# Designing a minibinder against an HTH arsR-type domain

The target is an HTH arsR-type domain-containing protein from unclassified Candidatus Rokubacteria.

Target sequence: MALLKIAQPHARAAAARSFHALADETRLRILDLLRDGERCVCELQDWLGMSQSALSFHLKTMKDAGLLIDRRQGRWVYYRLNPAGLSALEDTLSGLINHS

Starting minibinder: MKYFVYENENLMAGLGYDEENEKYKLNFDYLGFYSDALFDVDEEEALKGFKEVAEYYGVEDLSLIKEVSKEEHEEFLERMMERVRNR

Folding the sequences together gives this model.
Amino acid sequence: MALLKIAQPHARAAAARSFHALADETRLRILDLLRDGERCVCELQDWLGMSQSALSFHLKTMKDAGLLIDRRQGRWVYYRLNPAGLSALEDTLSGLINHS
Amino acid sequence: MKYFVYENENLMAGLGYDEENEKYKLNFDYLGFYSDALFDVDEEEALKGFKEVAEYYGVEDLSLIKEVSKEEHEEFLERMMERVRNR
């Protein structure tokens, strides 16, 4: 019997990675900064007041969790929210609230 | 090129030069959450970045970050990846 939608090991591992990536005030600020569209790493650095290394660490943690997508244009790297990843998290929480 | 490692009960992290991308790379595993990040900066700034990440994960004594040989770094990463694979 599965008490939760995430009883399957792969689904649990994916959800854990996503929740781990969100358990941080800086990464929540990054989500907020990206809600209106993609931004380059340079803009995020300026807004957040962070070194390139610290920002890269946070962005990669979020990208590996499936929450962000990057693209490159020349020497510029842009990030945006990943709708599929965010929807999967929303579905997980909704499944917990509405299961019966 | 310099190589660095740190390990405690919660964190394994290593900094080395990734020749393929021509950038410093941090490989890290914190409480079973593995990731890696490319640091597009020089060695001094890359080490500073490593220290920032270590502090983020609660490391209080940064002198425990050890400079190691390239071979020692490779062995450290293999040990980390073996733990990731066995999870």

All structures and effects on binding are computed rather than measured, and may be mistaken.

## Beside the target's Q52 and S53

The first design carries D40K in a binder loop, and it scores far below the starting sequence. D40 has a backbone hydrogen bond to target Q52, whereas lysine finds no steady partner. Elsewhere, binder Y56 loses contact with target D24, and binder L26, S35 and A37 settle against target F57. Lysine has the same backbone groups as aspartate, so the charge reversal probably acts by changing how the loop sits.

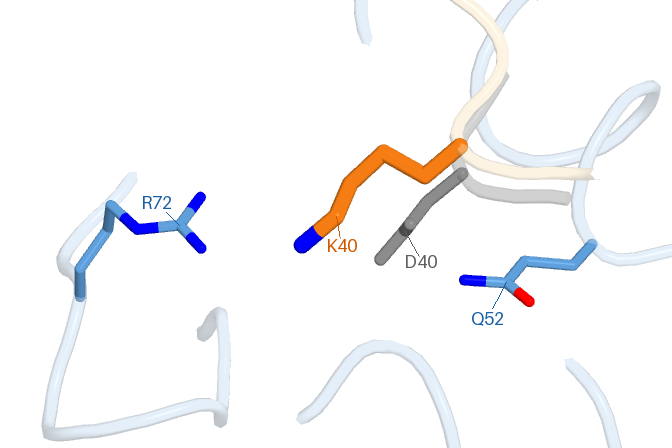
D40K near target Q52 and R72, with the old side chain gray, the new one orange and target residues blue. Here and below, any dashes link polar atoms that lie close in one sampled model; the discussion ignores those that don't recur across predictions.

With E45R in the binder's first helix, predicted affinity falls sharply. Both side chains only graze target S53, so local contacts do not explain the loss. Farther away, the same packing on target F57 appears, while binder D40 loses its bond to Q52 and binder Y56 lets go of R27 and F57. The starting sequence remains the running best.

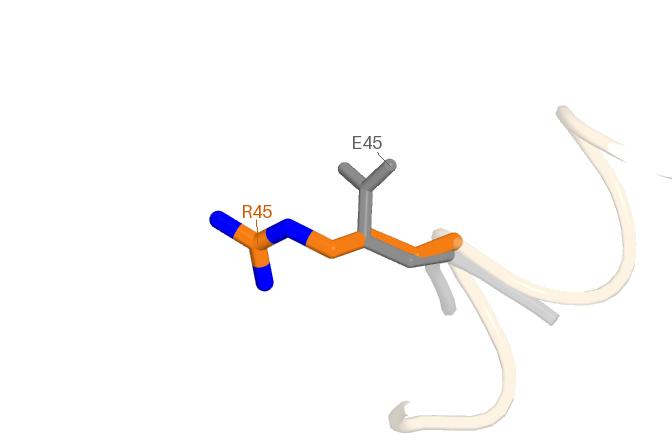
E45R, with no target residue near enough to be drawn.

## Around the target's F57

Y56A, in the same helix, outperforms the running best in silico. The tyrosine hydrogen-bonds to target D24 and R27 and packs against D24, F57 and H58; alanine just brushes D24 and H58. The binder shifts, bringing L26, S35 and A37 onto target F57 and giving up its hydrogen bonds to D64 and Q52. That packing also appears in the two poorer designs, so it cannot be the whole explanation. Perhaps the bulky ring, for all its contacts, prevents a better overall fit. Y56A is carried forward.

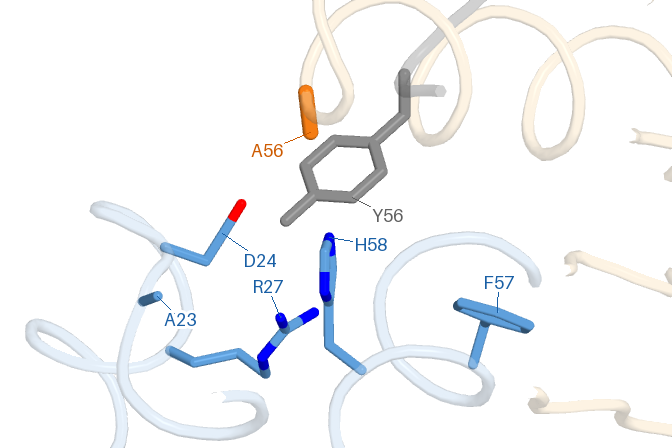
Y56A with target A23, D24, R27, F57 and H58.

The replacement F28Y, on the binder's third strand, has a negative predicted effect. Either ring lies against target F57, but with tyrosine the neighboring binder L26 loses its contact there. The added hydroxyl gains no hydrogen bond to the target and may disturb this nonpolar cluster.

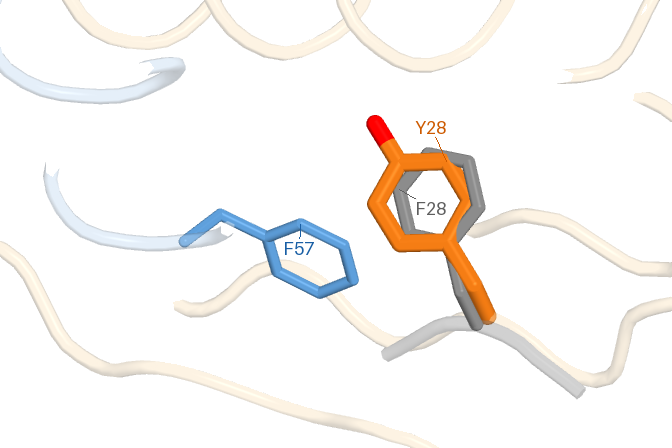
F28Y beside target F57.

## The target's K60, S51 and H20 regions

D36N, on the fourth strand, scores level with the running best and is not kept. The backbone hydrogen bond to target K60 survives, and a side-chain hydrogen bond takes the place of the salt bridge. Binder F39 loses packing on S56 and F57, and binder E45 loses a bond to Q52, at no evident net cost. A negative charge seems dispensable here.

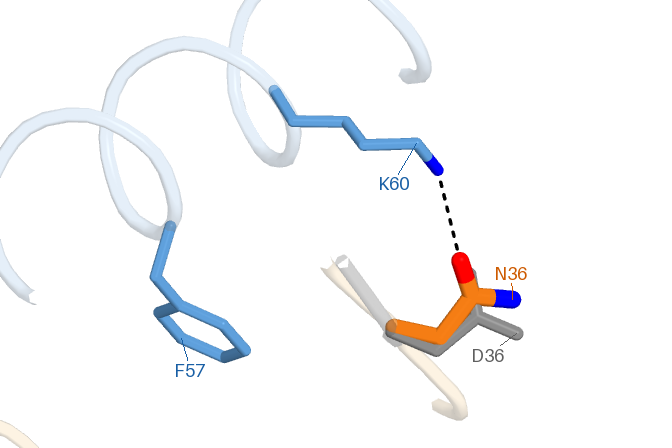
D36N with target F57 and K60.

K48E, in the first helix, leaves predicted affinity essentially unchanged, and lysine stays. Both residues rest against target S51. Each has methylene groups beneath its charged tip, which may be why either charge serves.

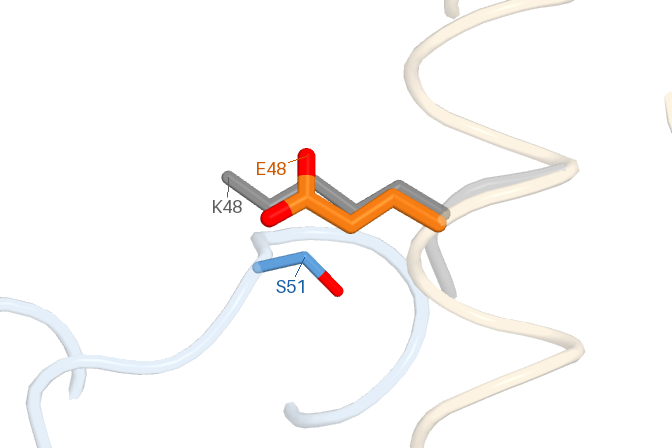
K48E beside target S51.

For F33Y on the fourth strand, the predicted effect is neutral. Tyrosine covers target A16, R17 and H20 just as phenylalanine does. Unlike position 28, this site appears to accommodate a hydroxyl, though it gains nothing from one, and F33 is retained.

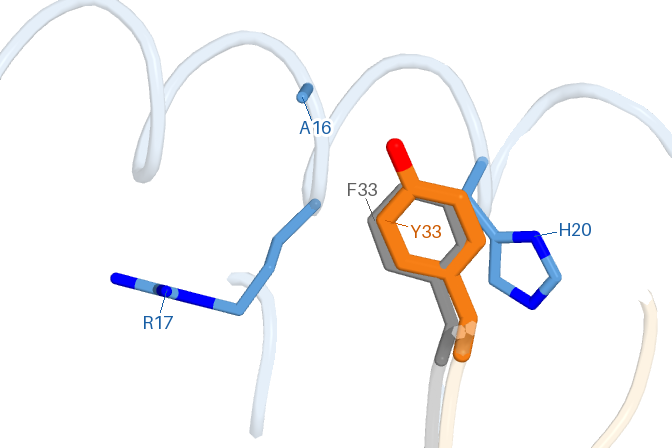
F33Y with target A16, R17 and H20.

The design with Y30H, on the third strand, is superior by the score. In the running best, Y30 makes only glancing contact with target H20. Histidine hydrogen-bonds to that residue through both its side chain and its backbone. The smaller ring, whose nitrogens can donate or accept hydrogen bonds, plausibly fits this polar partner better. The running best becomes Y56A/Y30H.

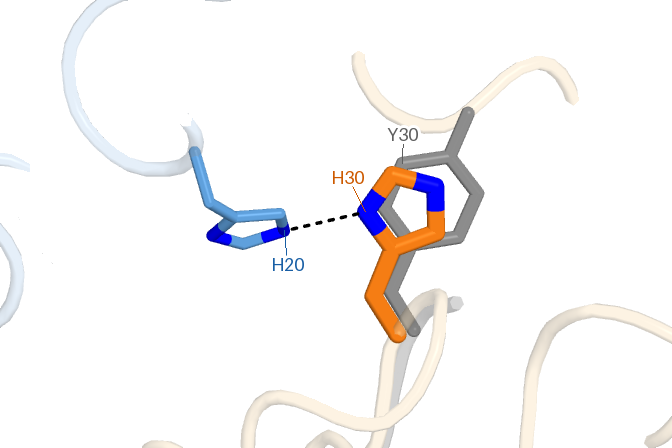
Y30H beside target H20.

D36A scores below this new running best. Alanine keeps the backbone bond to target K60 but cannot form the salt bridge. Binder A37 gains packing on K60, while binder F39 leaves S56 and binder E45 loses bonds to Q52 and S53. Since uncharged asparagine is tolerated, the penalty may reflect the shortened side chain more than the missing charge.

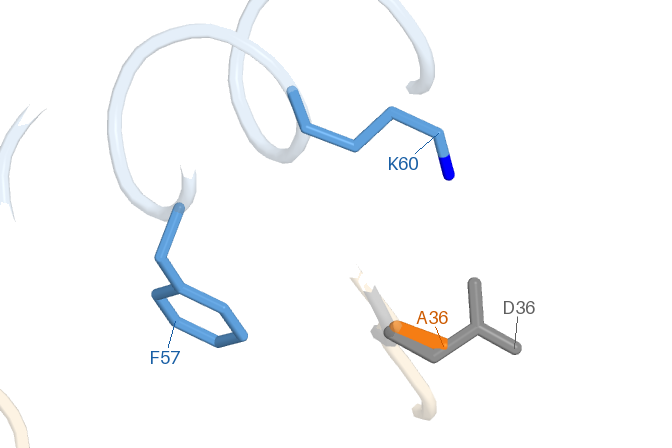
D36A with target F57 and K60.

Predicted affinity falls with F33N. Where phenylalanine spans target A16, R17 and H20, asparagine reaches only H20. Binder S35 gains a hydrogen bond to target T61, which apparently does not make up for the lost coverage of the helix.

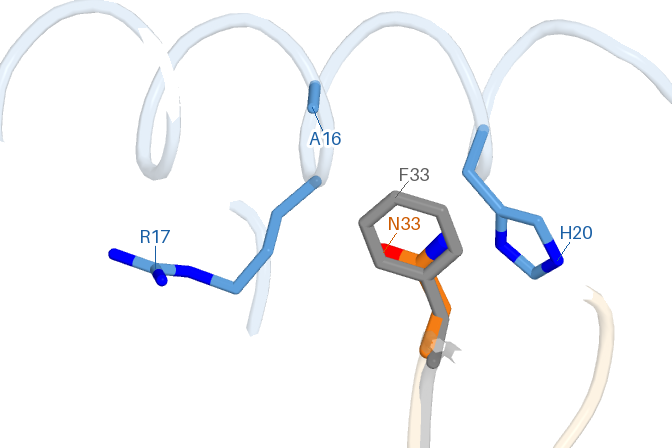
F33N with target A16, R17 and H20.

E45L underperforms the running best in silico. In the current pose, binder E45 hydrogen-bonds to the backbone of target Q52 and S53 and to the S53 side chain, and its own backbone also bonds to S53. Leucine has no polar tip and scarcely meets S53. Together with the arginine result, this suggests that the site prefers a hydrogen-bond acceptor such as a carboxylate.

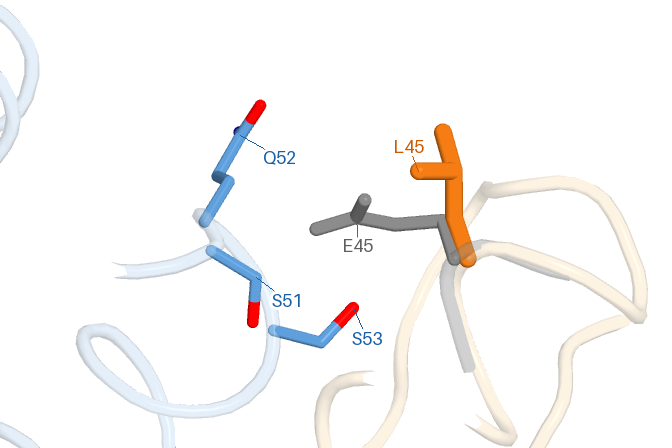
E45L with target S51, Q52 and S53.

F33L has a strongly negative predicted effect. Like asparagine, leucine packs only on target H20, and binder S35 gains a bond to T61. This time binder H30 also loses its side-chain bond to H20, which may account for the larger drop. Hydrophobicity alone is apparently not enough at position 33: of the residues tried, only the broad aromatic rings reach A16 and R17.

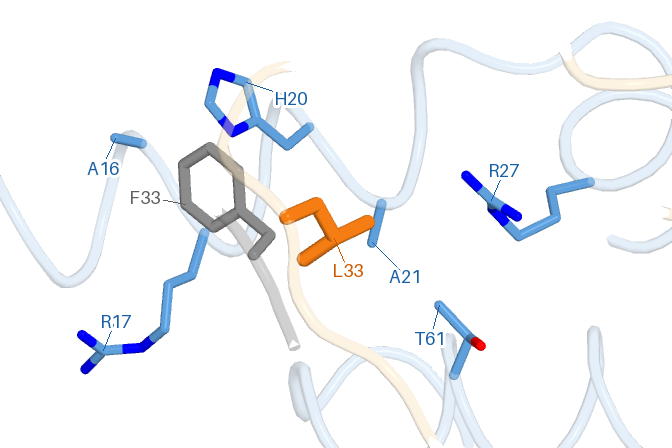
F33L with target A16, R17, H20, A21, R27 and T61.

## Along the target from S51 to T61

Y57Q, in the binder's first helix, is inferior by the score. In the running best, this tyrosine hydrogen-bonds to target R27 and packs against target F57. Glutamine makes only marginal contact with either. Although it can form hydrogen bonds, it probably lacks the reach and flat surface that let tyrosine do both jobs.

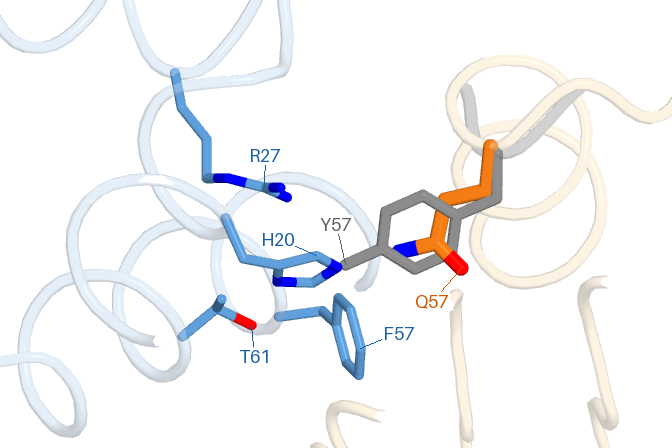
Y57Q with target H20, R27, F57 and T61.

With F39V on the fourth strand, predicted affinity rises. Phenylalanine lies against target S53, S56 and F57, while valine touches only S53. In exchange, binder S35 packs on target T61 and binder V41 on target Q52. A compact, beta-branched residue suits a strand and may let its neighbors sit closer. The running best is now Y56A/Y30H/F39V.

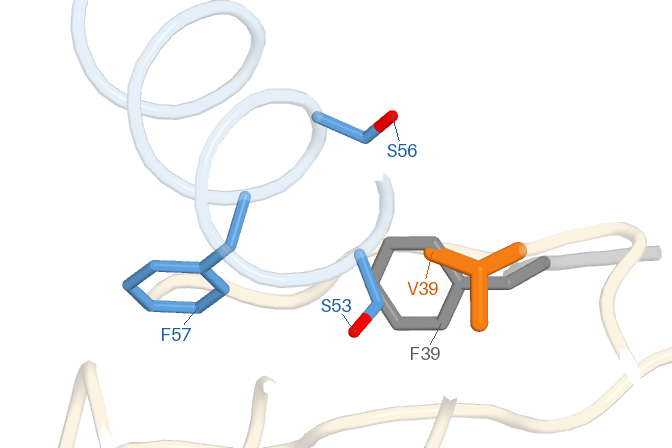
F39V with target S53, S56 and F57.

K48F scores about the same as the running best and is set aside. The ring packs on target S51 as lysine does, while binder E45 loses its backbone bond to S53 and binder E52 its packing on S51. Positive, negative and aromatic residues all fare alike, so position 48 seems to ask for little specific chemistry.

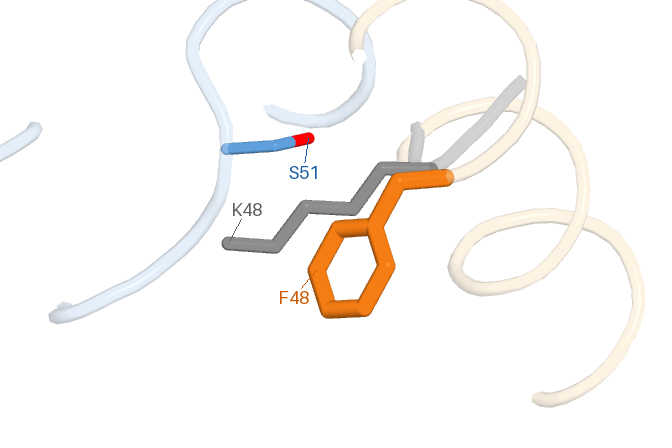
K48F beside target S51.

D36L makes no appreciable difference in silico, and aspartate stays. The backbone bond to target K60 persists, but the salt bridge goes, as does the packing of binder S35 on target T61. Leucine and asparagine both approximate aspartate in size and both are tolerated, whereas alanine is not. Size therefore seems to matter more than charge here.

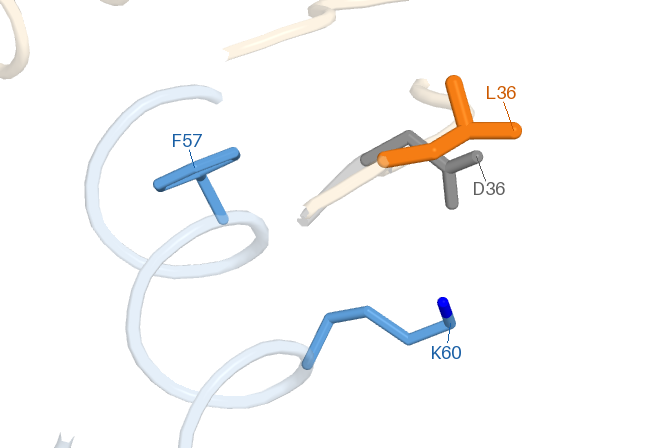
D36L with target F57 and K60.

## What the target asks of a binder

The best design overall is Y56A/Y30H/F39V, which scores far above the starting sequence and has a confidently predicted interface.

Final sequence: MKYFVYENENLMAGLGYDEENEKYKLNFDHLGFYSDALVDVDEEEALKGFKEVAEAYGVEDLSLIKEVSKEEHEEFLERMMERVRNR

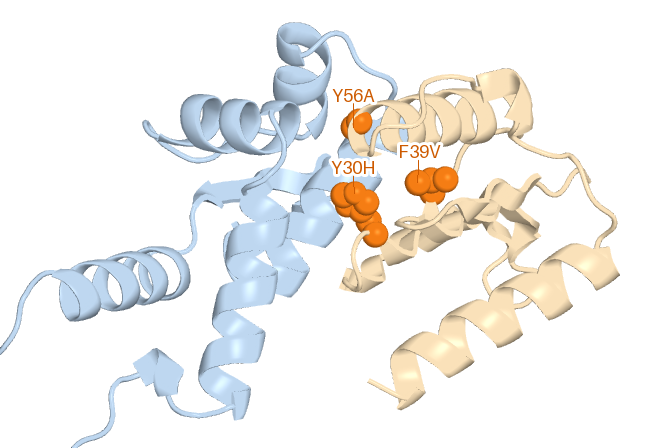
The final complex, with the target pale blue, the binder pale orange and the side chains that differ from the start as orange spheres.

The predictions favor a binder that surrounds target F57, here with L26, F28, S35, A37, V53 and Y57. Phenylalanine is preferred to tyrosine at binder position 28, while tyrosine suits position 57 because it also reaches target R27. On the target helix bearing A16, R17 and H20, they favor an aromatic ring at binder position 33 and a hydrogen-bonding histidine at position 30.

At the target's Q52 and S53, the preferred partner is glutamate at binder position 45, with aspartate favored over lysine in the nearby loop at position 40. Binder position 36 holds target K60 through its backbone and appears to need only a medium-sized side chain. Position 48 is permissive.

The predictions argue against positive charge at binder positions 40 and 45, leucine at 45, nonaromatic residues at 33, alanine at 36 and glutamine at 57. They also favor alanine at 56 and valine at 39 over the original aromatic rings, even though those rings touch more of the target. At these two positions, leaving room for the rest of the interface appears to be worth more than direct contact.